Student: The target is a stress-response A/B barrel domain-containing protein from Nocardiaceae, and the binder is a nanobody.

Target: MAIGHVVIFTFTPNLPAETLTALAESLDALSAATAGIESYRHGPDVRVRPGNADYAVSAVFTDHDALTAYMTSPEHQRIITELIVPHLRDKSSVQFPVSSH

Starting nanobody: EVQLVESGGGLVQPGGSLRLSCAASGFKFSFFTMSWVRQAPGKGLEWIGRISDDGNTYYNPSLKSLVTISRDNSKNTLYLQMNSLRAEDTATYYCARGLALLDLPDLPGLRELDYWGQGTTVTVSS

Computed backbone of the complex, before any changes:
Amino acid sequence: MAIGHVVIFTFTPNLPAETLTALAESLDALSAATAGIESYRHGPDVRVRPGNADYAVSAVFTDHDALTAYMTSPEHQRIITELIVPHLRDKSSVQFPVSSH
Amino acid sequence: EVQLVESGGGLVQPGGSLRLSCAASGFKFSFFTMSWVRQAPGKGLEWIGRISDDGNTYYNPSLKSLVTISRDNSKNTLYLQMNSLRAEDTATYYCARGLALLDLPDLPGLRELDYWGQGTTVTVSS
Repeated sequence: MAIGHVVIFTFTPNLPAETLTALAESLDALSAATAGIESYRHGPDVRVRPGNADYAVSAVFTDHDALTAYMTSPEHQRIITELIVPHLRDKSSVQFPVSSH
Repeated sequence: EVQLVESGGGLVQPGGSLRLSCAASGFKFSFFTMSWVRQAPGKGLEWIGRISDDGNTYYNPSLKSLVTISRDNSKNTLYLQMNSLRAEDTATYYCARGLALLDLPDLPGLRELDYWGQGTTVTVSS
């Protein structure tokens, strides 16, 4: 069964532009190198509304094992600990079943 | 520098209770899963359990009735409450840091522990 994975992050004010660039590039590289991804989209909030979160990841994995391998991979954990957590104020996430068709 | 310092070990009588503490510094404690692991003399590592960043707990099934893991994020402290202690619970008890921002209840217990404390020794003896 395919698994949807959505996470949103809210950062502390004045996130360095270079951190945002490094985050985006690192997520692109991680997703390209990871087996079992059906779709992977991410990016900063485009500021339609005040009070929105700052960054989203929206992905679909082929199964639970693929999601687990992604989330526990050394590069995923490096991105979280080096680029996200130092600037993180809040996060919300959900994983949900996706129909095979 | 990431540091994890366990305390609260010592000599305790069979049937007794003990609470161990782990003081964390050098990282944003509240965003990490934390584990307790023990090693009896001459034995391998035995995972006790973990507590997620959201406070969900997962335990080794063989120890679940004997232990309770909790955390106080305002004090950067992880706790292990142990009850009804027996001689076989004599071990060095370690605090270890798990994965950041991850809540996957199926994960094997000893996997993905990157920083460990020095341990605190618990001796259960008459």

What is the site like?

Tutor: It is mostly helical, including target M71, T72, Q77, I80 and T81, alongside loop residues V85, P86 and L88 and strand residue K91. The nanobody meets it mainly through CDR1 and CDR3. Numbering is sequential along each chain, with no antibody scheme. Every structure here, and every gain, loss or neutral effect, is a computed estimate rather than a measurement.

Student: The first step is F31M in CDR1, where the phenylalanine rests on target V85 and L88. What happens?

Tutor: The swap is predicted to be tolerated, with no real change, so the start remains the working design. Methionine reaches the same pair, plausibly because it is also large and nonpolar, though CDR3 loses contact with target T68 and T72.

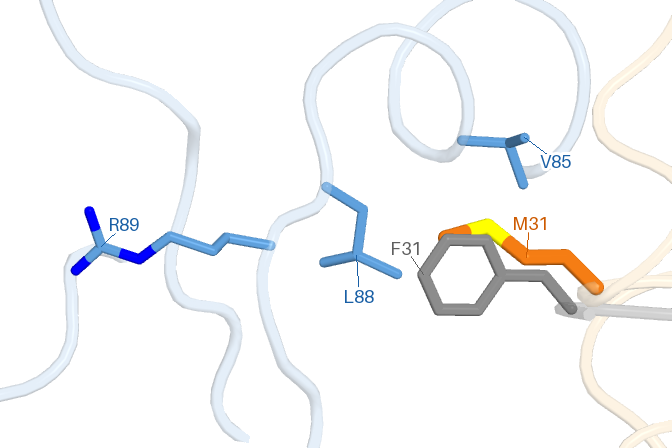
F31M beside target V85, L88 and R89, with the old side chain gray, the new one orange and target residues blue. These views use one predicted model apiece and draw its polar contacts as dashes; the text goes by what most predictions agree on, which may be fewer bonds.

Student: What about A100P in CDR3? The alanine's backbone hydrogen-bonds to target Q77.

Tutor: It is predicted to be tolerated, and is not kept. Proline meets target I80, which may offset losing that bond and the contact between binder F32 and target T81.

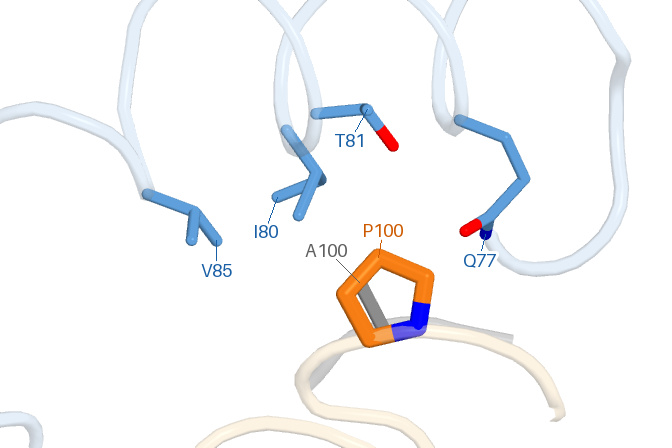
A100P near target Q77, I80, T81 and V85.

Student: F31H/A100L changes both positions, the one on target V85 and L88 and the one bonded to Q77. How does it fare?

Tutor: The pair is predicted to be severely damaging, and no reliable binding pose emerges. Histidine may be too polar for that patch, or leucine too bulky, but their effects cannot be separated.

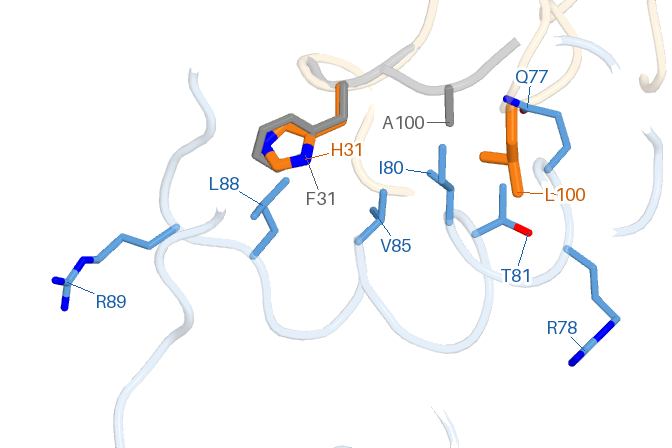
F31H/A100L laid onto the earlier pose, near target Q77, I80, V85 and L88.

Student: In CDR3, L101 sits among target I80, V85, L88 and K91. What does L101Q do?

Tutor: This swap alone is predicted to be highly damaging, leaving the nanobody without a convincing placement. The likely cause is a polar amide in a largely hydrophobic pocket, where it would give up water and find few hydrogen-bond partners.

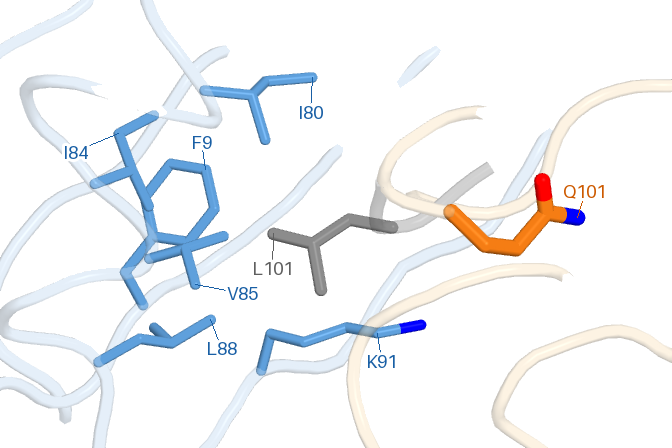
L101Q among target F9, I80, I84, V85, L88 and K91.

Student: And A100F/L101I, replacing the alanine bonded to target Q77 and the leucine in that pocket?

Tutor: Together they are predicted to be very damaging. The pose becomes uncertain. The ring may crowd the target helix, or isoleucine may fit the pocket poorly; neither can be blamed individually.

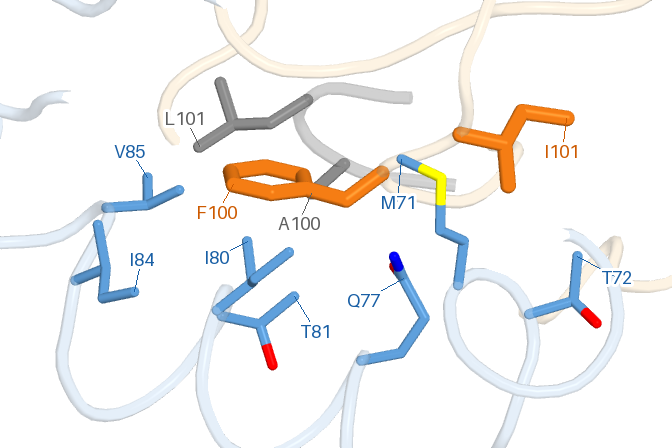
A100F/L101I laid onto the earlier pose, near target Q77, I80, T81 and V85.

Student: D106 in CDR3 only grazes target H64. What comes of D106Q?

Tutor: It is predicted to be tolerated, leaving the working design as it is. Glutamine finds no lasting partner, and binder L99 slips off target T72. This peripheral charge seems to matter little.

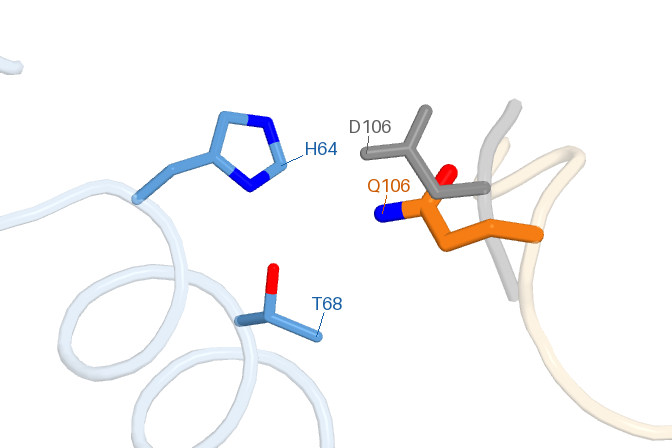
D106Q near target H64 and T68.

Student: D54L/L101W changes a CDR2 aspartate that brushes target K91, plus the leucine against target I80, V85, L88 and K91. What follows?

Tutor: The combination is predicted to be tolerated, but is not carried forward. Binder L54 has no stable contact, while W101 trades target V85 for F9 and I84. Binder K28 leaves target P86 and bonds to the backbone of L88. The pocket apparently can hold a larger nonpolar group, at least in this pairing.

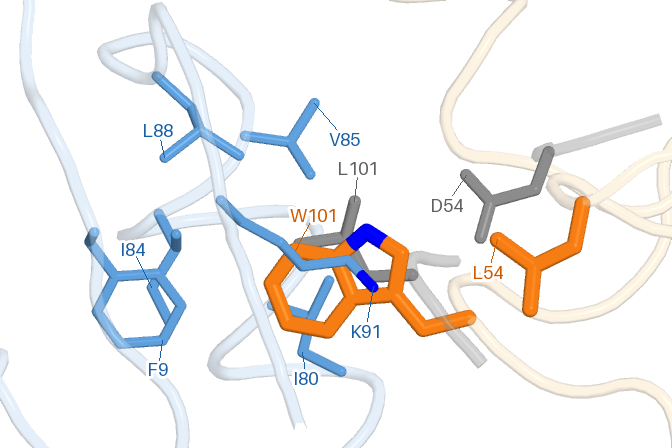
D54L/L101W with target F9, I80, I84, V85, L88 and K91.

Student: How about A100S/L104D? Binder A100 bonds to target Q77, and L104, also in CDR3, lies against target T68 and M71.

Tutor: That step is predicted to be strongly damaging, with no dependable pose. Placing a charge against methionine is a plausible cause, although the serine could contribute.

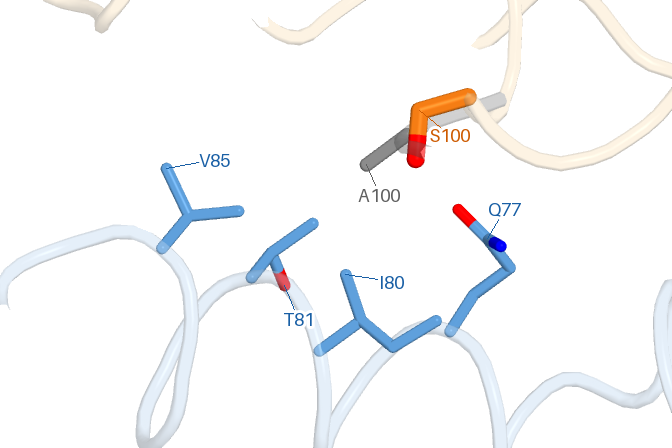
A100S laid onto the earlier pose, near target Q77, I80, T81 and V85.

Student: L102 in CDR3 also touches target M71. What does L102I give?

Tutor: It is predicted to be advantageous and enters the working design. Isoleucine keeps the M71 contact, binder L101 gains a backbone hydrogen bond to target K91, and binder L99 loses target T72. Branching closer to the backbone may settle the loop differently.

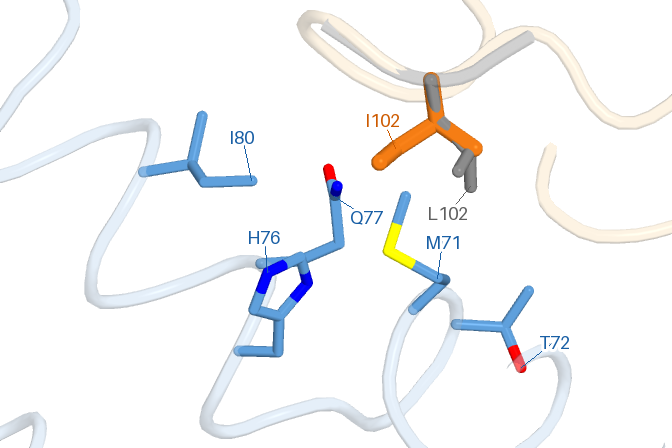
L102I beside target M71, T72, H76, Q77 and I80.

Student: D53 in CDR2 forms a salt bridge with target K91. What happens with D53G?

Tutor: The change is predicted to be tolerated, though D53 stays. Glycine makes no persistent contact, so the bridge seems dispensable, perhaps because water competes well for both charges.

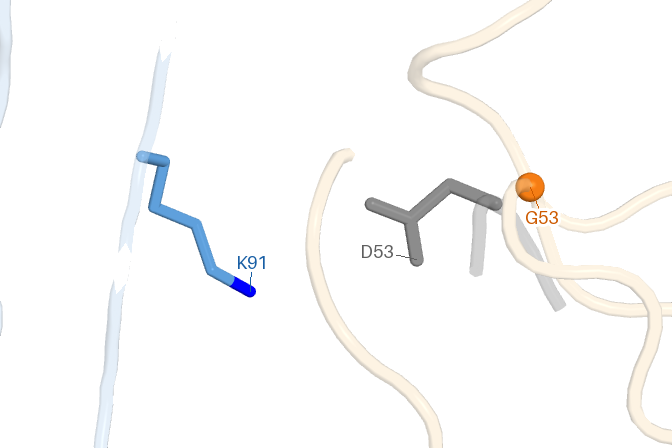
D53G near target K91.

Student: Back in CDR1, what about F31L, where the ring lies on target V85 and L88?

Tutor: This is predicted to be severely damaging. Leucine still touches both, but binder K28 no longer rests on target P86, and binder L101 loses target V85 and its bond to K91. Since methionine is tolerated in the starting design, the trouble may be leucine's forked shape more than the missing ring.

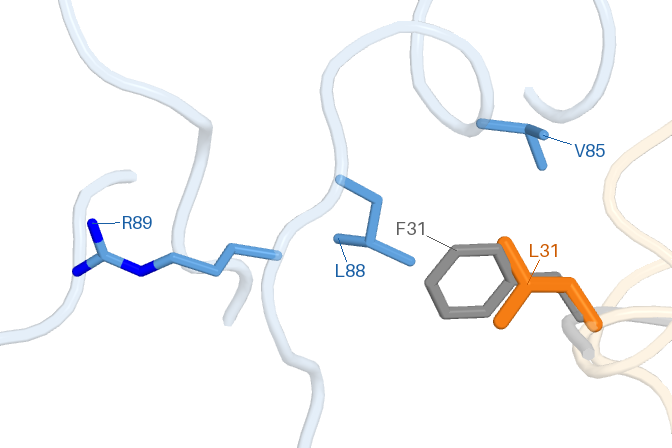
F31L beside target V85, L88 and R89.

Student: Its neighbor S30 has no regular contact with the target. How does S30R do?

Tutor: Arginine is predicted to be advantageous, so it joins I102 in the working design. It only skims target R89 and D90, while binder D54 gains a salt bridge to target K91 and binder L101 loses its backbone bond there. Attraction to D90 might help, but the contacts offer no clear explanation.

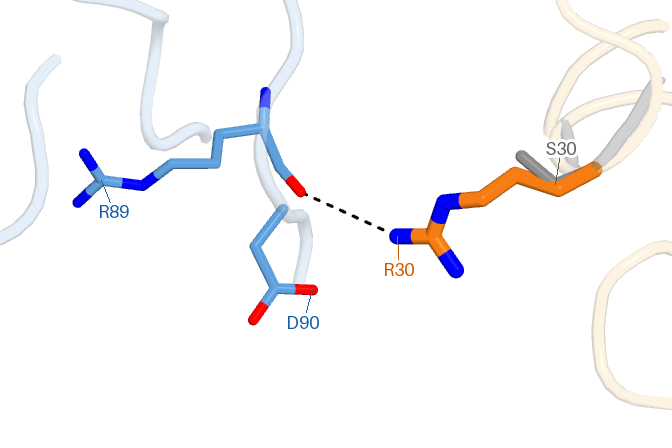
S30R near target R89 and D90.

Student: Then R30V replaces that arginine at the edge of target R89 and D90. Does it matter?

Tutor: Valine is predicted to be tolerated, and R30 is retained. Valine makes no steady contact, which argues against the arginine's charge being essential.

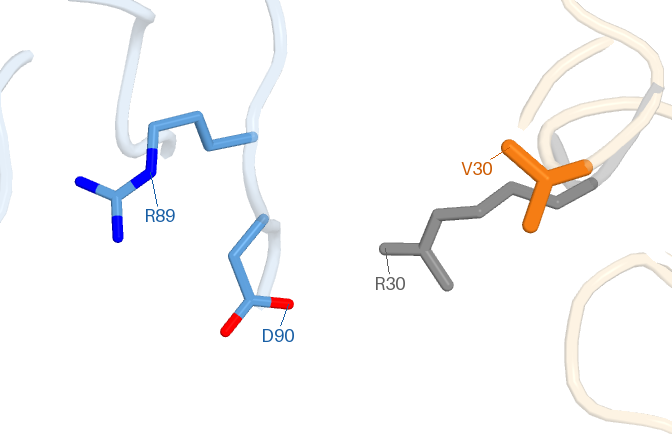
R30V near target R89 and D90.

Student: E112 in CDR3 lightly touches target T72. What about E112F?

Tutor: The swap is predicted to be advantageous, and the working design takes it up. Phenylalanine settles against T72, probably covering the threonine's methyl group better than a charged glutamate can.

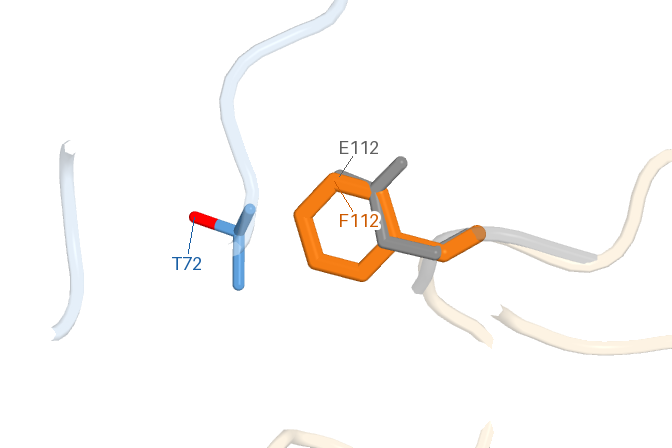
E112F beside target T72.

Student: L99 in CDR3 leans on target Q77. What is the effect of L99V?

Tutor: It is predicted to be damaging. Valine still meets Q77, but binder F32 loses target T81. The shorter side chain may give less support to the neighboring CDR1.

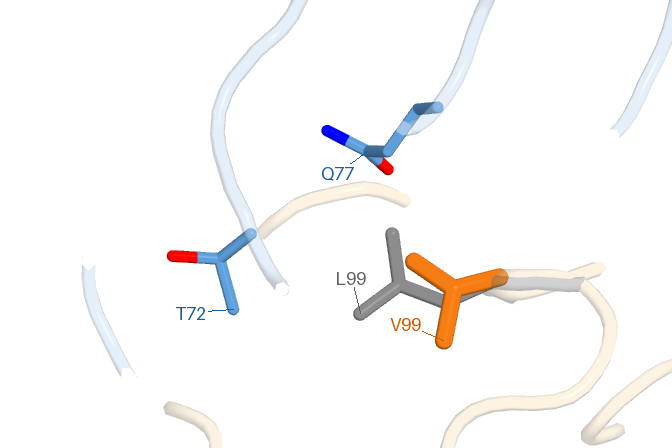
L99V near target T72 and Q77.

Student: Now L101W comes alone, replacing the leucine among target I80, V85, L88 and K91. How does it compare with the working design?

Tutor: Here it is predicted to be damaging. Tryptophan again exchanges target V85 for F9 and I84, and binder L107 gains target T72, but binder D54 loses its salt bridge to K91. The earlier step has no such bridge to lose and includes D54L, so tryptophan's effect may depend on its surroundings.

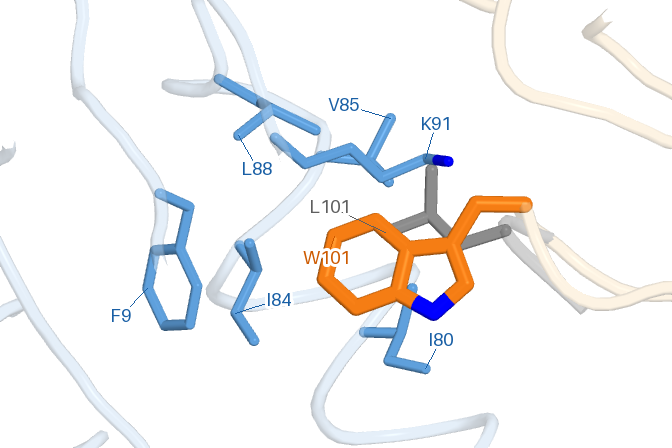
L101W among target F9, I80, I84, V85, L88 and K91.

Student: What about A100Y/L107S in CDR3? The alanine bonds to target Q77, and the leucine just reaches target T72.

Tutor: These swaps are predicted to be highly damaging. The nanobody shifts, and neither new residue holds a contact. Binder L101 loses target V85 and L88, and binder D54 loses its bridge. Tyrosine may be too large here, though the serine's share is unknown.

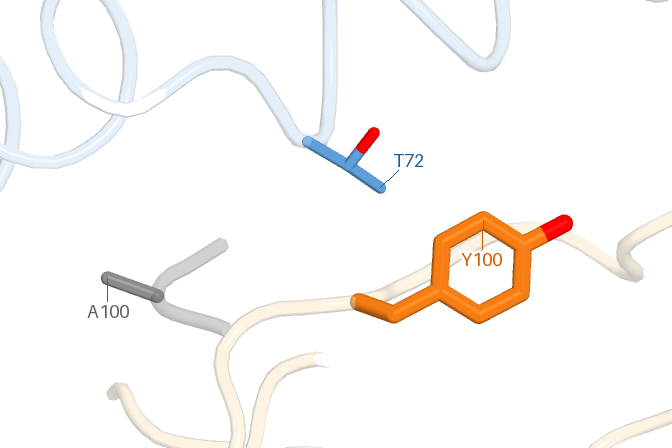
A100Y near target T72, with the old binder laid onto the new pose.

Student: K28 in CDR1 lies on target V85 and P86 and bonds to the P86 backbone, while binder D54 pairs with target K91. What does K28L/D54E do?

Tutor: The pair is predicted to be advantageous and is kept. Binder L28 rests on V85, and E54 only brushes K91. Binder L99 regains target T72, and binder I102 adds target I80. Better nonpolar packing may outweigh the lost polar bonds, but neither swap can take the credit alone.

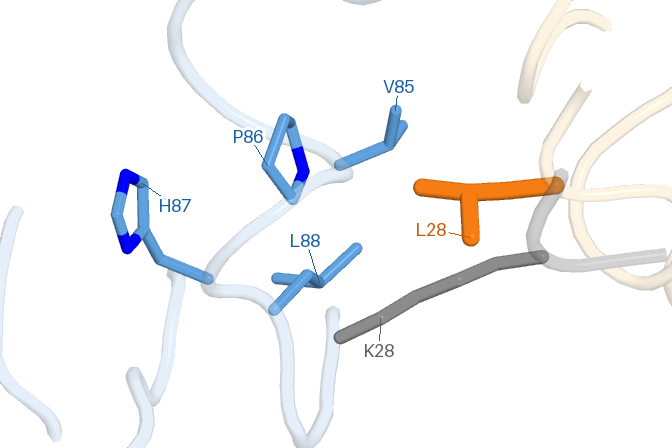
K28L beside target V85, P86, H87 and L88.

Student: Which design comes out best overall?

Tutor: The one carrying K28L/S30R/D54E/L102I/E112F. It is predicted to be far better than the start, with a confidently modelled interface.

Final nanobody: EVQLVESGGGLVQPGGSLRLSCAASGFLFRFFTMSWVRQAPGKGLEWIGRISDEGNTYYNPSLKSLVTISRDNSKNTLYLQMNSLRAEDTATYYCARGLALIDLPDLPGLRFLDYWGQGTTVTVSS

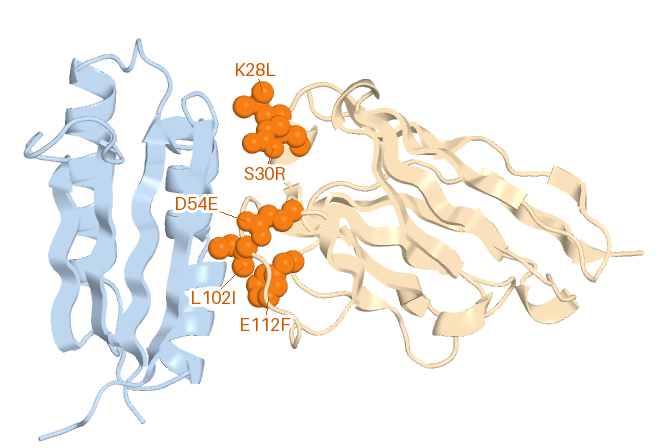
The whole final complex, with the target pale blue, the binder pale orange and side chains that differ from the start as orange spheres.

Student: So what does this target want from a binder?

Tutor: The predictions favor well-fitted nonpolar side chains. In CDR3, that means leucine at 101 against target I80, V85 and L88, isoleucine at 102 on target M71 and I80, leucine at 99 along target T72 and Q77, and phenylalanine at 112 on target T72. Binder L104 also covers target M71, and the backbone of binder A100 bonds to target Q77. From CDR1, L28, F31 and F32 cover the target patch formed by T81, V85 and L88. Salt bridges to target K91 appear less important.

They disfavor glutamine at binder 101, tryptophan there on its own, valine at 99 and leucine at 31, so hydrophobicity without the fit is not enough. Bulky residues at 100 and a charge at 104 also look risky, though that evidence comes only from paired swaps.